The nanobody covered a largely hydrophobic surface near the C-terminus of a DUF4406 domain-containing protein from Sphingobacteriaceae, made up mainly of a short strand and the helices before and after it. All structures and binding effects described here were computed by a structure prediction model, and none was measured at the bench.

Target sequence: MNKPKLYISGAITGKPDLNRTKFANATKTFRDLGYIVVNPHEICYDLKEDEWNQCMRRCIIALMDCDTVILLDDWQSSTGATVEYQLAFGIGMEVFNIDLFLKCIQP

Starting binder, numbered sequentially rather than by an antibody scheme: EVQLVESGGGLVQPGGSLRLSCAASGGTFSNNAMGWFRQAPGKEREFVAAILTRWGHTAYADSVKGRFTISADNSKNTAYLQMNSLKPEDTAVYYCAKYSGPDGIDWGQGTLVTVSS

The two are predicted to dock like this:
């Protein structure tokens, strides 16, 4: 295996435009570098904002198929990202803040 | 609680080779990334190389590409830096780095590499 499959985790609820641009930018950055990337907004494209539980369930299923969680800078303010962080830690997934991971792969 | 034990530094003539080793232990995350930085007298610590140890993906500073090779032995939790074609400009204290937390780097004590005639 040459590259991990990445899951982008960060704050969504309560952010302007649900942080779609921030997730899209991170996703594009890694896809341009040849990574397979899971963006929660792509997983939940057909769900309304008030369908959080259904989105989280889809996202957790997708997360379980990834190798590495990439944390956006605002993740600690998010209940959803905190769940993803704790799940990833508990099952031994790799977890990096986005800036640290970028320094490892693109100095 | 992450502990890094570096070895392999020393004095070498220009054009020579050295191999640095860094054995890692401890930590609470399953992250698989290690690297090397260096600091010459009067300069800031600079990136040299990194490896995603599980995946084999490597990155190098431009100044060392083609001369240095980073590798890992996961059974020993150890990273290696093979330094070939050494130049006086490579003289520095070399620090092992482990990217053990989501946003932090743990550092070794450093090993001195001197390239001089």

In the starting model, the binder's CDR1 formed hydrogen bonds to the target strand at Glu94 and Val95 and rested against Tyr85 and Phe89 of the preceding helix. CDR2 covered the target's N-terminal segment and Phe101, Cys104 and Ile105 of the following helix, while CDR3 met target residues Val95 to Asn97, Leu100 and Cys104. Each new design was compared with the working design, the best sequence up to that point, which initially was the starting binder.

I105D, in CDR3, was predicted to diminish binding greatly. The binder's Ile105 had rested against target Leu100, and with aspartate the complex could not be modelled reliably. Placing a carboxylate beside a leucine probably sacrificed a hydrophobic contact without giving the charge a partner.

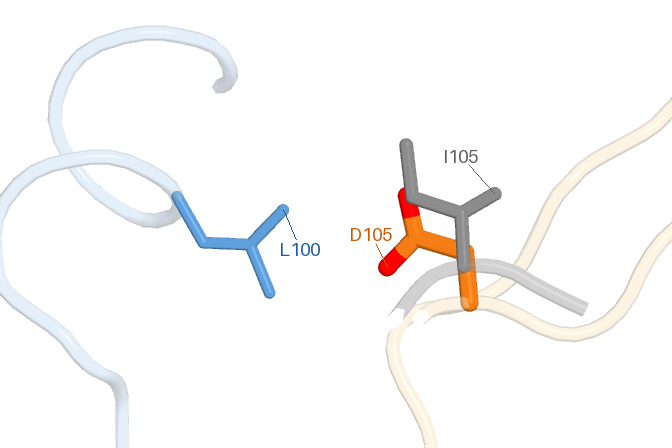
Binder substitution I105D laid onto the earlier pose, with the old side chain in gray, the new one in orange and target Leu100 in blue. Only one of the repeated predictions is pictured each time, with dashes for its possible hydrogen bonds; the text goes by what most predictions agree on, which may be fewer bonds.

The CDR1 substitution N32R gave a much poorer predicted binder. Asn32 had lain against target Glu94 and hydrogen-bonded to it through both backbone and side chain, whereas the arginine design had no dependable placement. Although arginine can pair with glutamate, its length may have been incompatible with such a close approach.

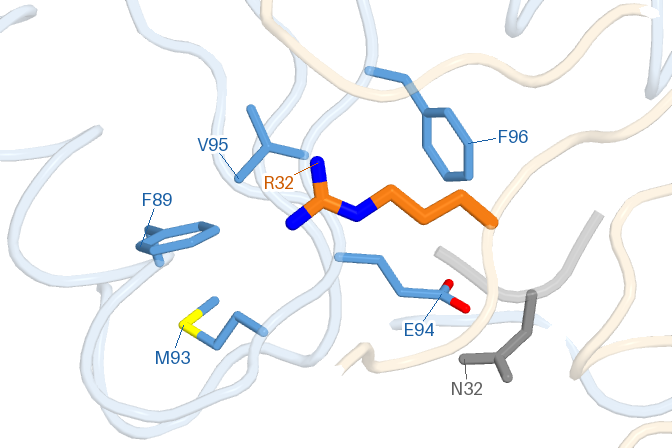
Binder substitution N32R beside target Glu94, with Phe89, Met93, Val95 and Phe96.

N32M, at the same position, was strongly disfavored by the calculation. Methionine could not reproduce the side-chain hydrogen bond to target Glu94, and no credible binding mode emerged. Taken with the arginine result, this suggested that the site suited a compact polar group.

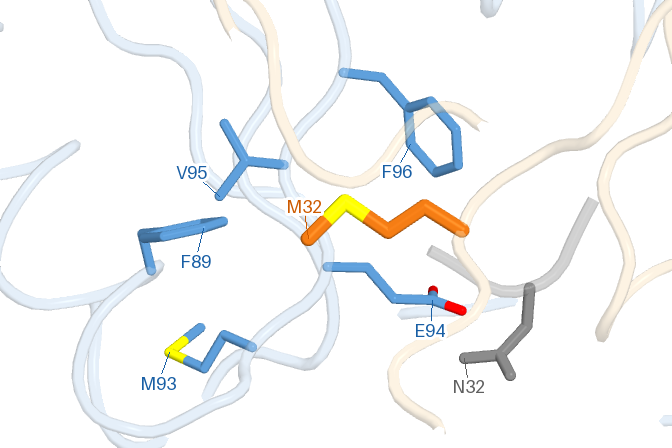
Binder substitution N32M with target Phe89 and the stretch from Met93 to Phe96.

A59V/P102R, spanning CDR2 and CDR3, was predicted to diminish binding sharply. Binder Ala59 had touched target Ile105 and Pro107, while Pro102 had lain over target Val95 and Phe96 and shared a backbone hydrogen bond with Asn97. The new contacts could not be assigned with confidence. Either added bulk at position 59 or the exchange of a rigid proline for a flexible, charged residue could have been responsible.

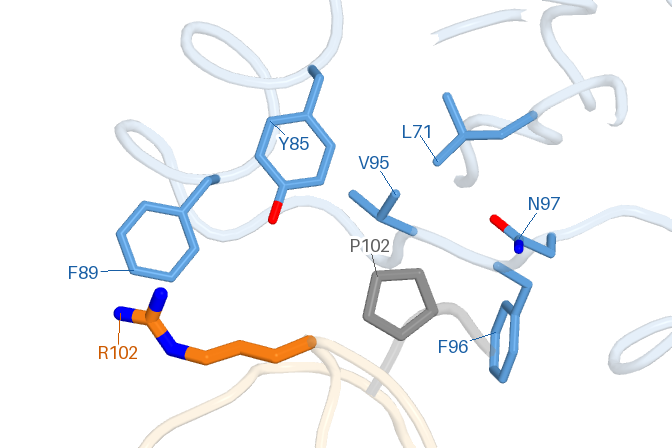
Binder substitution P102R laid onto the earlier pose, near target Tyr85, Val95, Phe96 and Asn97.

The design carrying N31S/W55Y was a far poorer predicted binder. In CDR1, Asn31 had hydrogen-bonded to the backbone of target Val95 and contacted Phe96. In CDR2, Trp55 had covered target Asn2, Lys3, Pro4 and Asp67 and bonded to Glu94. The smaller replacements may have fallen short of these partners, but the model was too uncertain to show this, and the two effects were not separated.

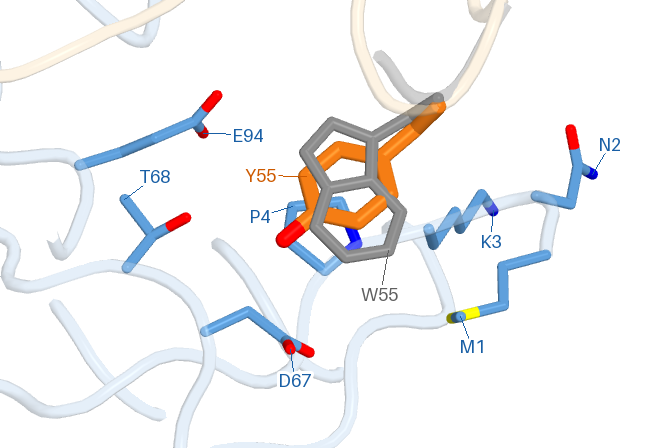
Binder substitution W55Y laid onto the earlier pose, among target Asn2, Lys3, Pro4, Asp67 and Glu94.

S30L, in CDR1, was disfavored by the calculation. Ser30 had touched target Gly92, whereas leucine lay against Tyr85 and Phe89 and made a backbone hydrogen bond with Val95. The binder's Phe29 lost those same two aromatic partners, so leucine appeared to displace its neighbor. New contacts elsewhere, with target Glu94, Phe96 and Lys103, evidently did not compensate.

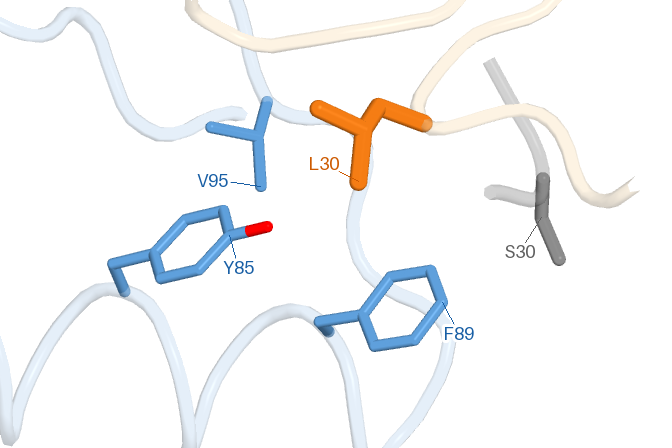
Binder substitution S30L with target Tyr85, Phe89 and Val95, the old binder laid onto the new pose.

S30Y/Y99V, in CDR1 and CDR3, yielded a poorer predicted binder. Tyrosine at position 30 reached only target Gly92, as serine had. Valine at 99 kept target Leu100 but exchanged Cys104 for Phe96. Elsewhere, binder Pro102 gained target Tyr85, Asp103 gained a hydrogen bond to target Asn97, and Ala59 lost target Pro107. These mixed changes did not clearly explain the result.

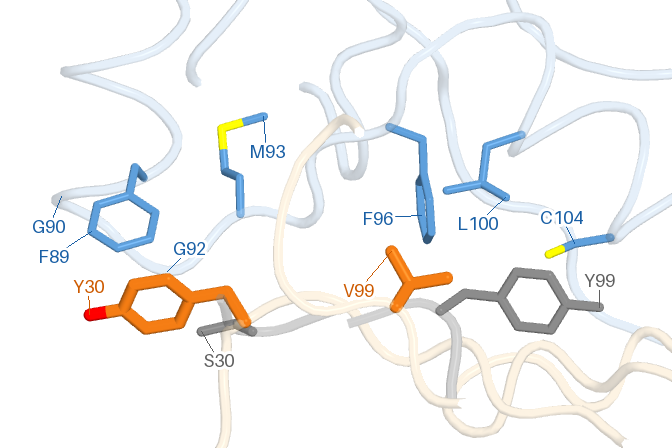
Binder substitutions S30Y/Y99V with target Phe89, Gly92, Phe96, Leu100 and Cys104.

In CDR2, R54I was predicted to diminish binding markedly. Arg54 had only grazed target Glu94, yet the isoleucine design could not be positioned reliably. So slight a contact did not account for the effect, although longer-range attraction between arginine and glutamate may have mattered.

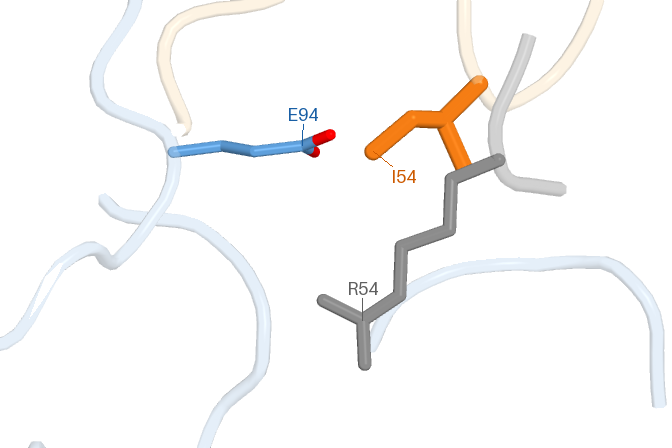
Binder substitution R54I near target Glu94.

F29R/R54Y was heavily disfavored by the calculation. The binder gave up both the aromatic contact of Phe29 with target Tyr85 and Phe89 and the arginine near target Glu94, and no trustworthy complex was obtained. Because replacing Arg54 alone had already been costly, the decline could not be assigned to position 29.

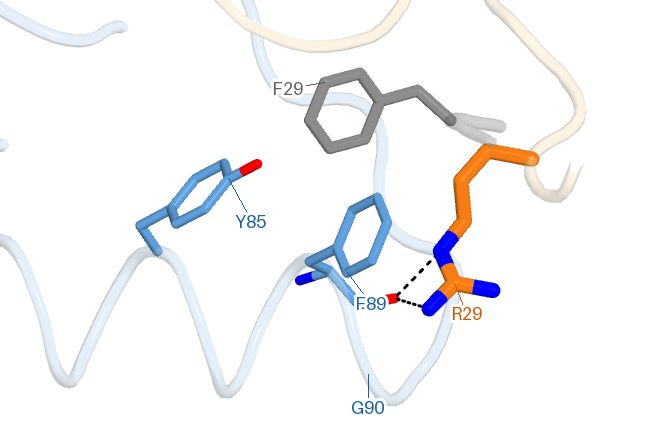
Binder substitution F29R beside target Tyr85, Phe89 and Gly90.

The CDR1 pair F29N/N32Q produced a poorer predicted binder. Asn29 made no persistent contact where phenylalanine had met target Tyr85 and Phe89. Gln32 retained the backbone hydrogen bond to target Glu94 but lost the side-chain bond and packing, perhaps because an extra methylene misplaced the amide. New hydrogen bonds from binder Ser30 and His57 to target Met93 and Tyr35, respectively, apparently did not offset these losses.

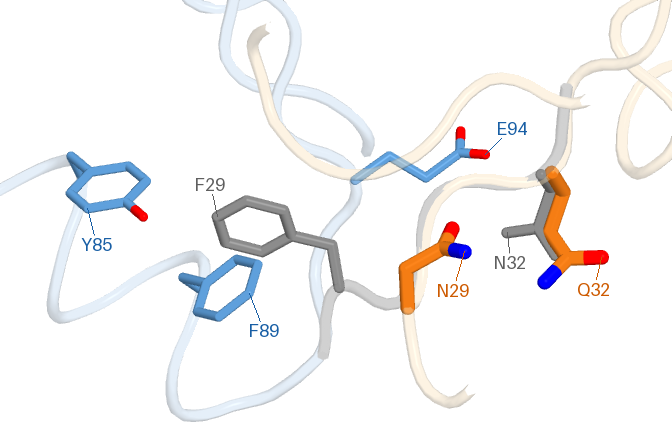
Binder substitutions F29N/N32Q with target Tyr85, Phe89 and Glu94.

T28K, also in CDR1, was predicted to diminish binding. Threonine and lysine each only brushed target Phe89, but the binder shifted. Its Phe29 left target Tyr85 and Phe89 and its Ala33 left Phe96, while binder Phe47, Leu52 and Arg54 gained contacts. The cost seemed to arise from this rearrangement more than from any contact of the lysine.

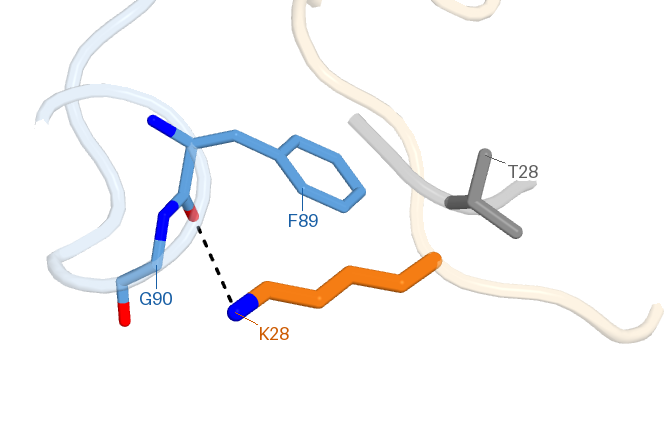
Binder substitution T28K near target Phe89 and Gly90.

F29Y/W55M, in CDR1 and CDR2, was predicted to boost binding and became the working design. Tyr29 only skimmed target Phe89. Met55 gave up the tryptophan's contacts with target Asn2, Lys3, Asp67 and Glu94 and settled against Pro4 and Phe101, a nonpolar site plausibly suited to its flexible side chain.

The binder also moved. Its Ser30 formed a backbone hydrogen bond with target Val95, its framework Phe47 exchanged target Pro107 for Lys103, and its Pro102 now lay against target Leu71, Trp75 and Tyr85. Binder Ala33 and Ala50 lost target Phe96 and Cys104, respectively. The gain may have reflected this new seating, but neither substitution could be credited alone.

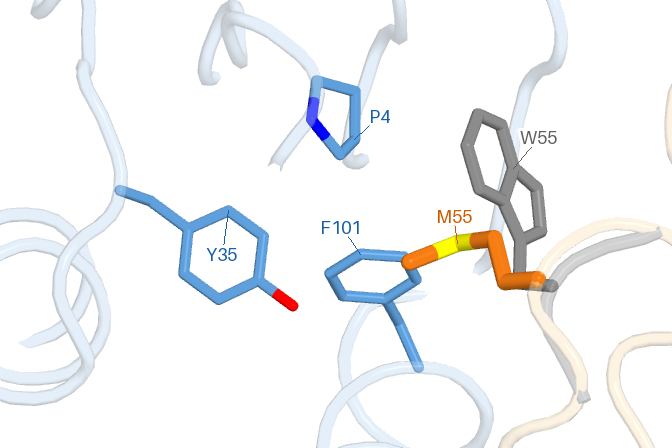
Binder substitution W55M with target Pro4, Tyr35 and Phe101, the old binder laid onto the new pose.

On this background, L52V/P102L gave a much poorer predicted binder. Leu52 in CDR2 had bridged target Phe96, Phe101 and Cys104, and Pro102 in CDR3 had fitted against target Leu71, Trp75 and Tyr85. Both replacements were nonpolar, yet the binding mode became uncertain, suggesting that shape or loop rigidity mattered at one or both sites.

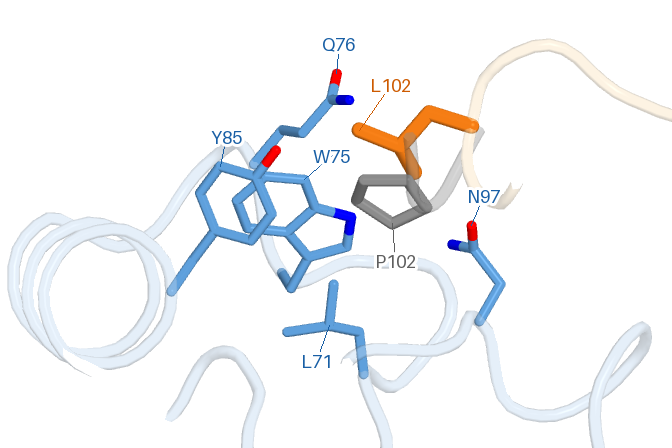
Binder substitution P102L among target Leu71, Trp75, Gln76, Tyr85 and Asn97.

T28F/H57Y was disfavored by the calculation. In CDR1, Phe28 contacted target Phe89, as threonine did in the working design. In CDR2, Tyr57 kept the histidine's contacts with target Cys104 and Ile105 and added a hydrogen bond to Tyr35, while binder Met55 gained target Phe96. The contacts offered no explanation for the decline.

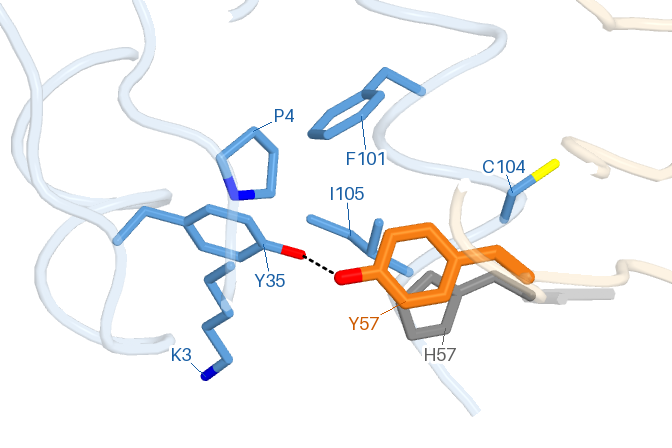
Binder substitution H57Y with target Tyr35, Phe101, Cys104 and Ile105.

H57N was favored by the calculation and joined F29Y/W55M in the working design. Asparagine lay against target Cys104 and Ile105 just as histidine had. A smaller polar side chain may have fitted more easily at this end of the helix, although the unchanged contacts did not reveal a cause.

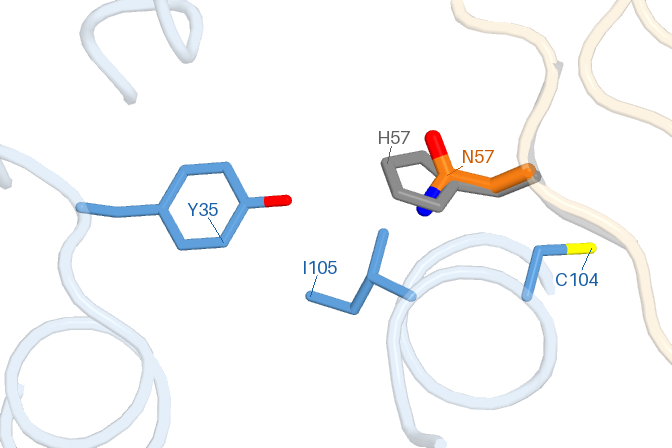
Binder substitution H57N with target Tyr35, Cys104 and Ile105.

N31G/N57I was predicted to diminish binding severely. Glycine removed the binder side chain that had bonded to the backbone of target Val95 and touched Phe96, and it probably loosened CDR1. Isoleucine put a branched, nonpolar group at the position that had faced target Cys104 and Ile105. No reliable arrangement was found, and either change could have contributed.

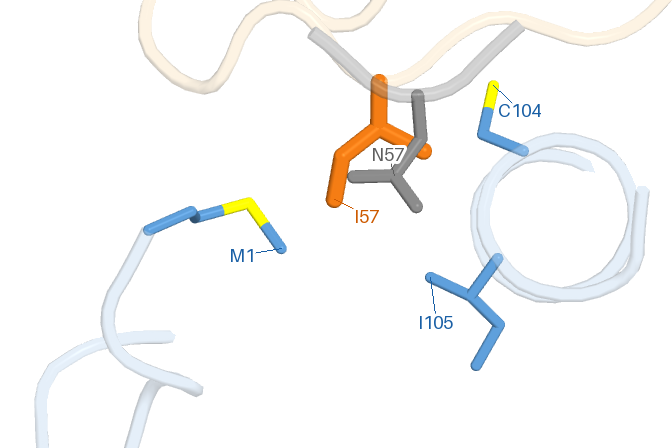
Binder substitution N57I with target Met1, Cys104 and Ile105.

Y29E left predicted binding essentially unchanged and was not carried forward. Glutamate, like tyrosine, made only glancing contact with target Phe89. Tolerance of such different side chains suggested that binder position 29 contributed little direct contact in the shifted pose.

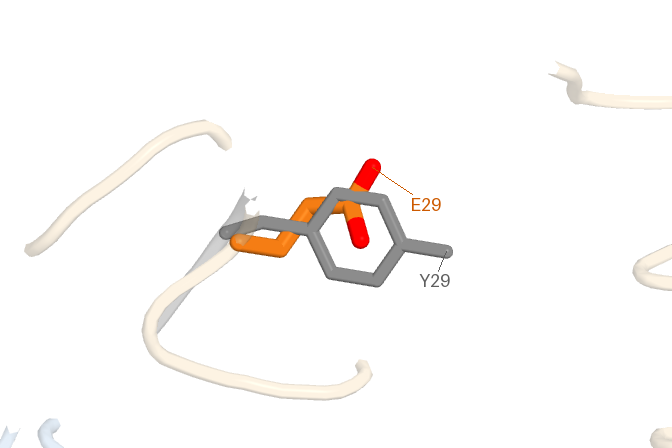
Binder substitution Y29E, with no target residue close enough to be drawn.

The best design overall carried F29Y/W55M/H57N. It was a far better predicted binder than the starting nanobody, and its interface was modelled with moderate confidence.

Final binder: EVQLVESGGGLVQPGGSLRLSCAASGGTYSNNAMGWFRQAPGKEREFVAAILTRMGNTAYADSVKGRFTISADNSKNTAYLQMNSLKPEDTAVYYCAKYSGPDGIDWGQGTLVTVSS

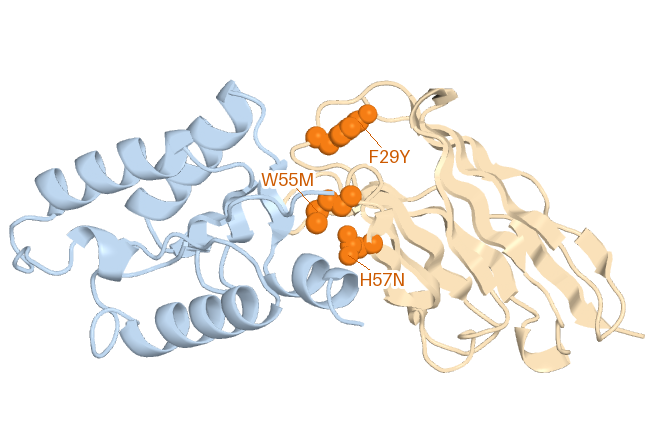
The whole final complex, with the target in pale blue, the binder in pale orange and the side chains changed by F29Y/W55M/H57N as orange spheres.

Overall, the predictions favored a binder that hydrogen-bonded to the target strand through short polar residues in CDR1: Ser30 and Asn31 to the backbone of target Val95, and Asn32 to target Glu94. The evidence was firmest for Asn32, since Asn31 was only changed alongside other positions. Nonpolar contacts surrounded these bonds, with binder Leu52 against target Phe96, Phe101 and Cys104, Met55 against target Pro4 and Phe101, Tyr99 against target Leu100, and Pro102 against target Leu71, Trp75 and Tyr85. Support for those four side chains came from paired substitutions. At the margins, the preferred design used small residues, with Thr28 at target Phe89 and Asn57 and Ala59 along the C-terminal helix, while binder Asp103, which was never varied, bonded to target Trp75 and Gln76.

The calculations disfavored longer side chains at binder position 32, aspartate at 105 and loss of Arg54, as well as designs with bulkier residues at 28 or 30, tyrosine or isoleucine at 57, or a replacement for Pro102. Position 29 accepted either tyrosine or glutamate once the binder had shifted. Additional contacts did not by themselves improve predicted binding, which appeared to depend more on preserving the hydrogen bonds to the strand and a close nonpolar fit around them.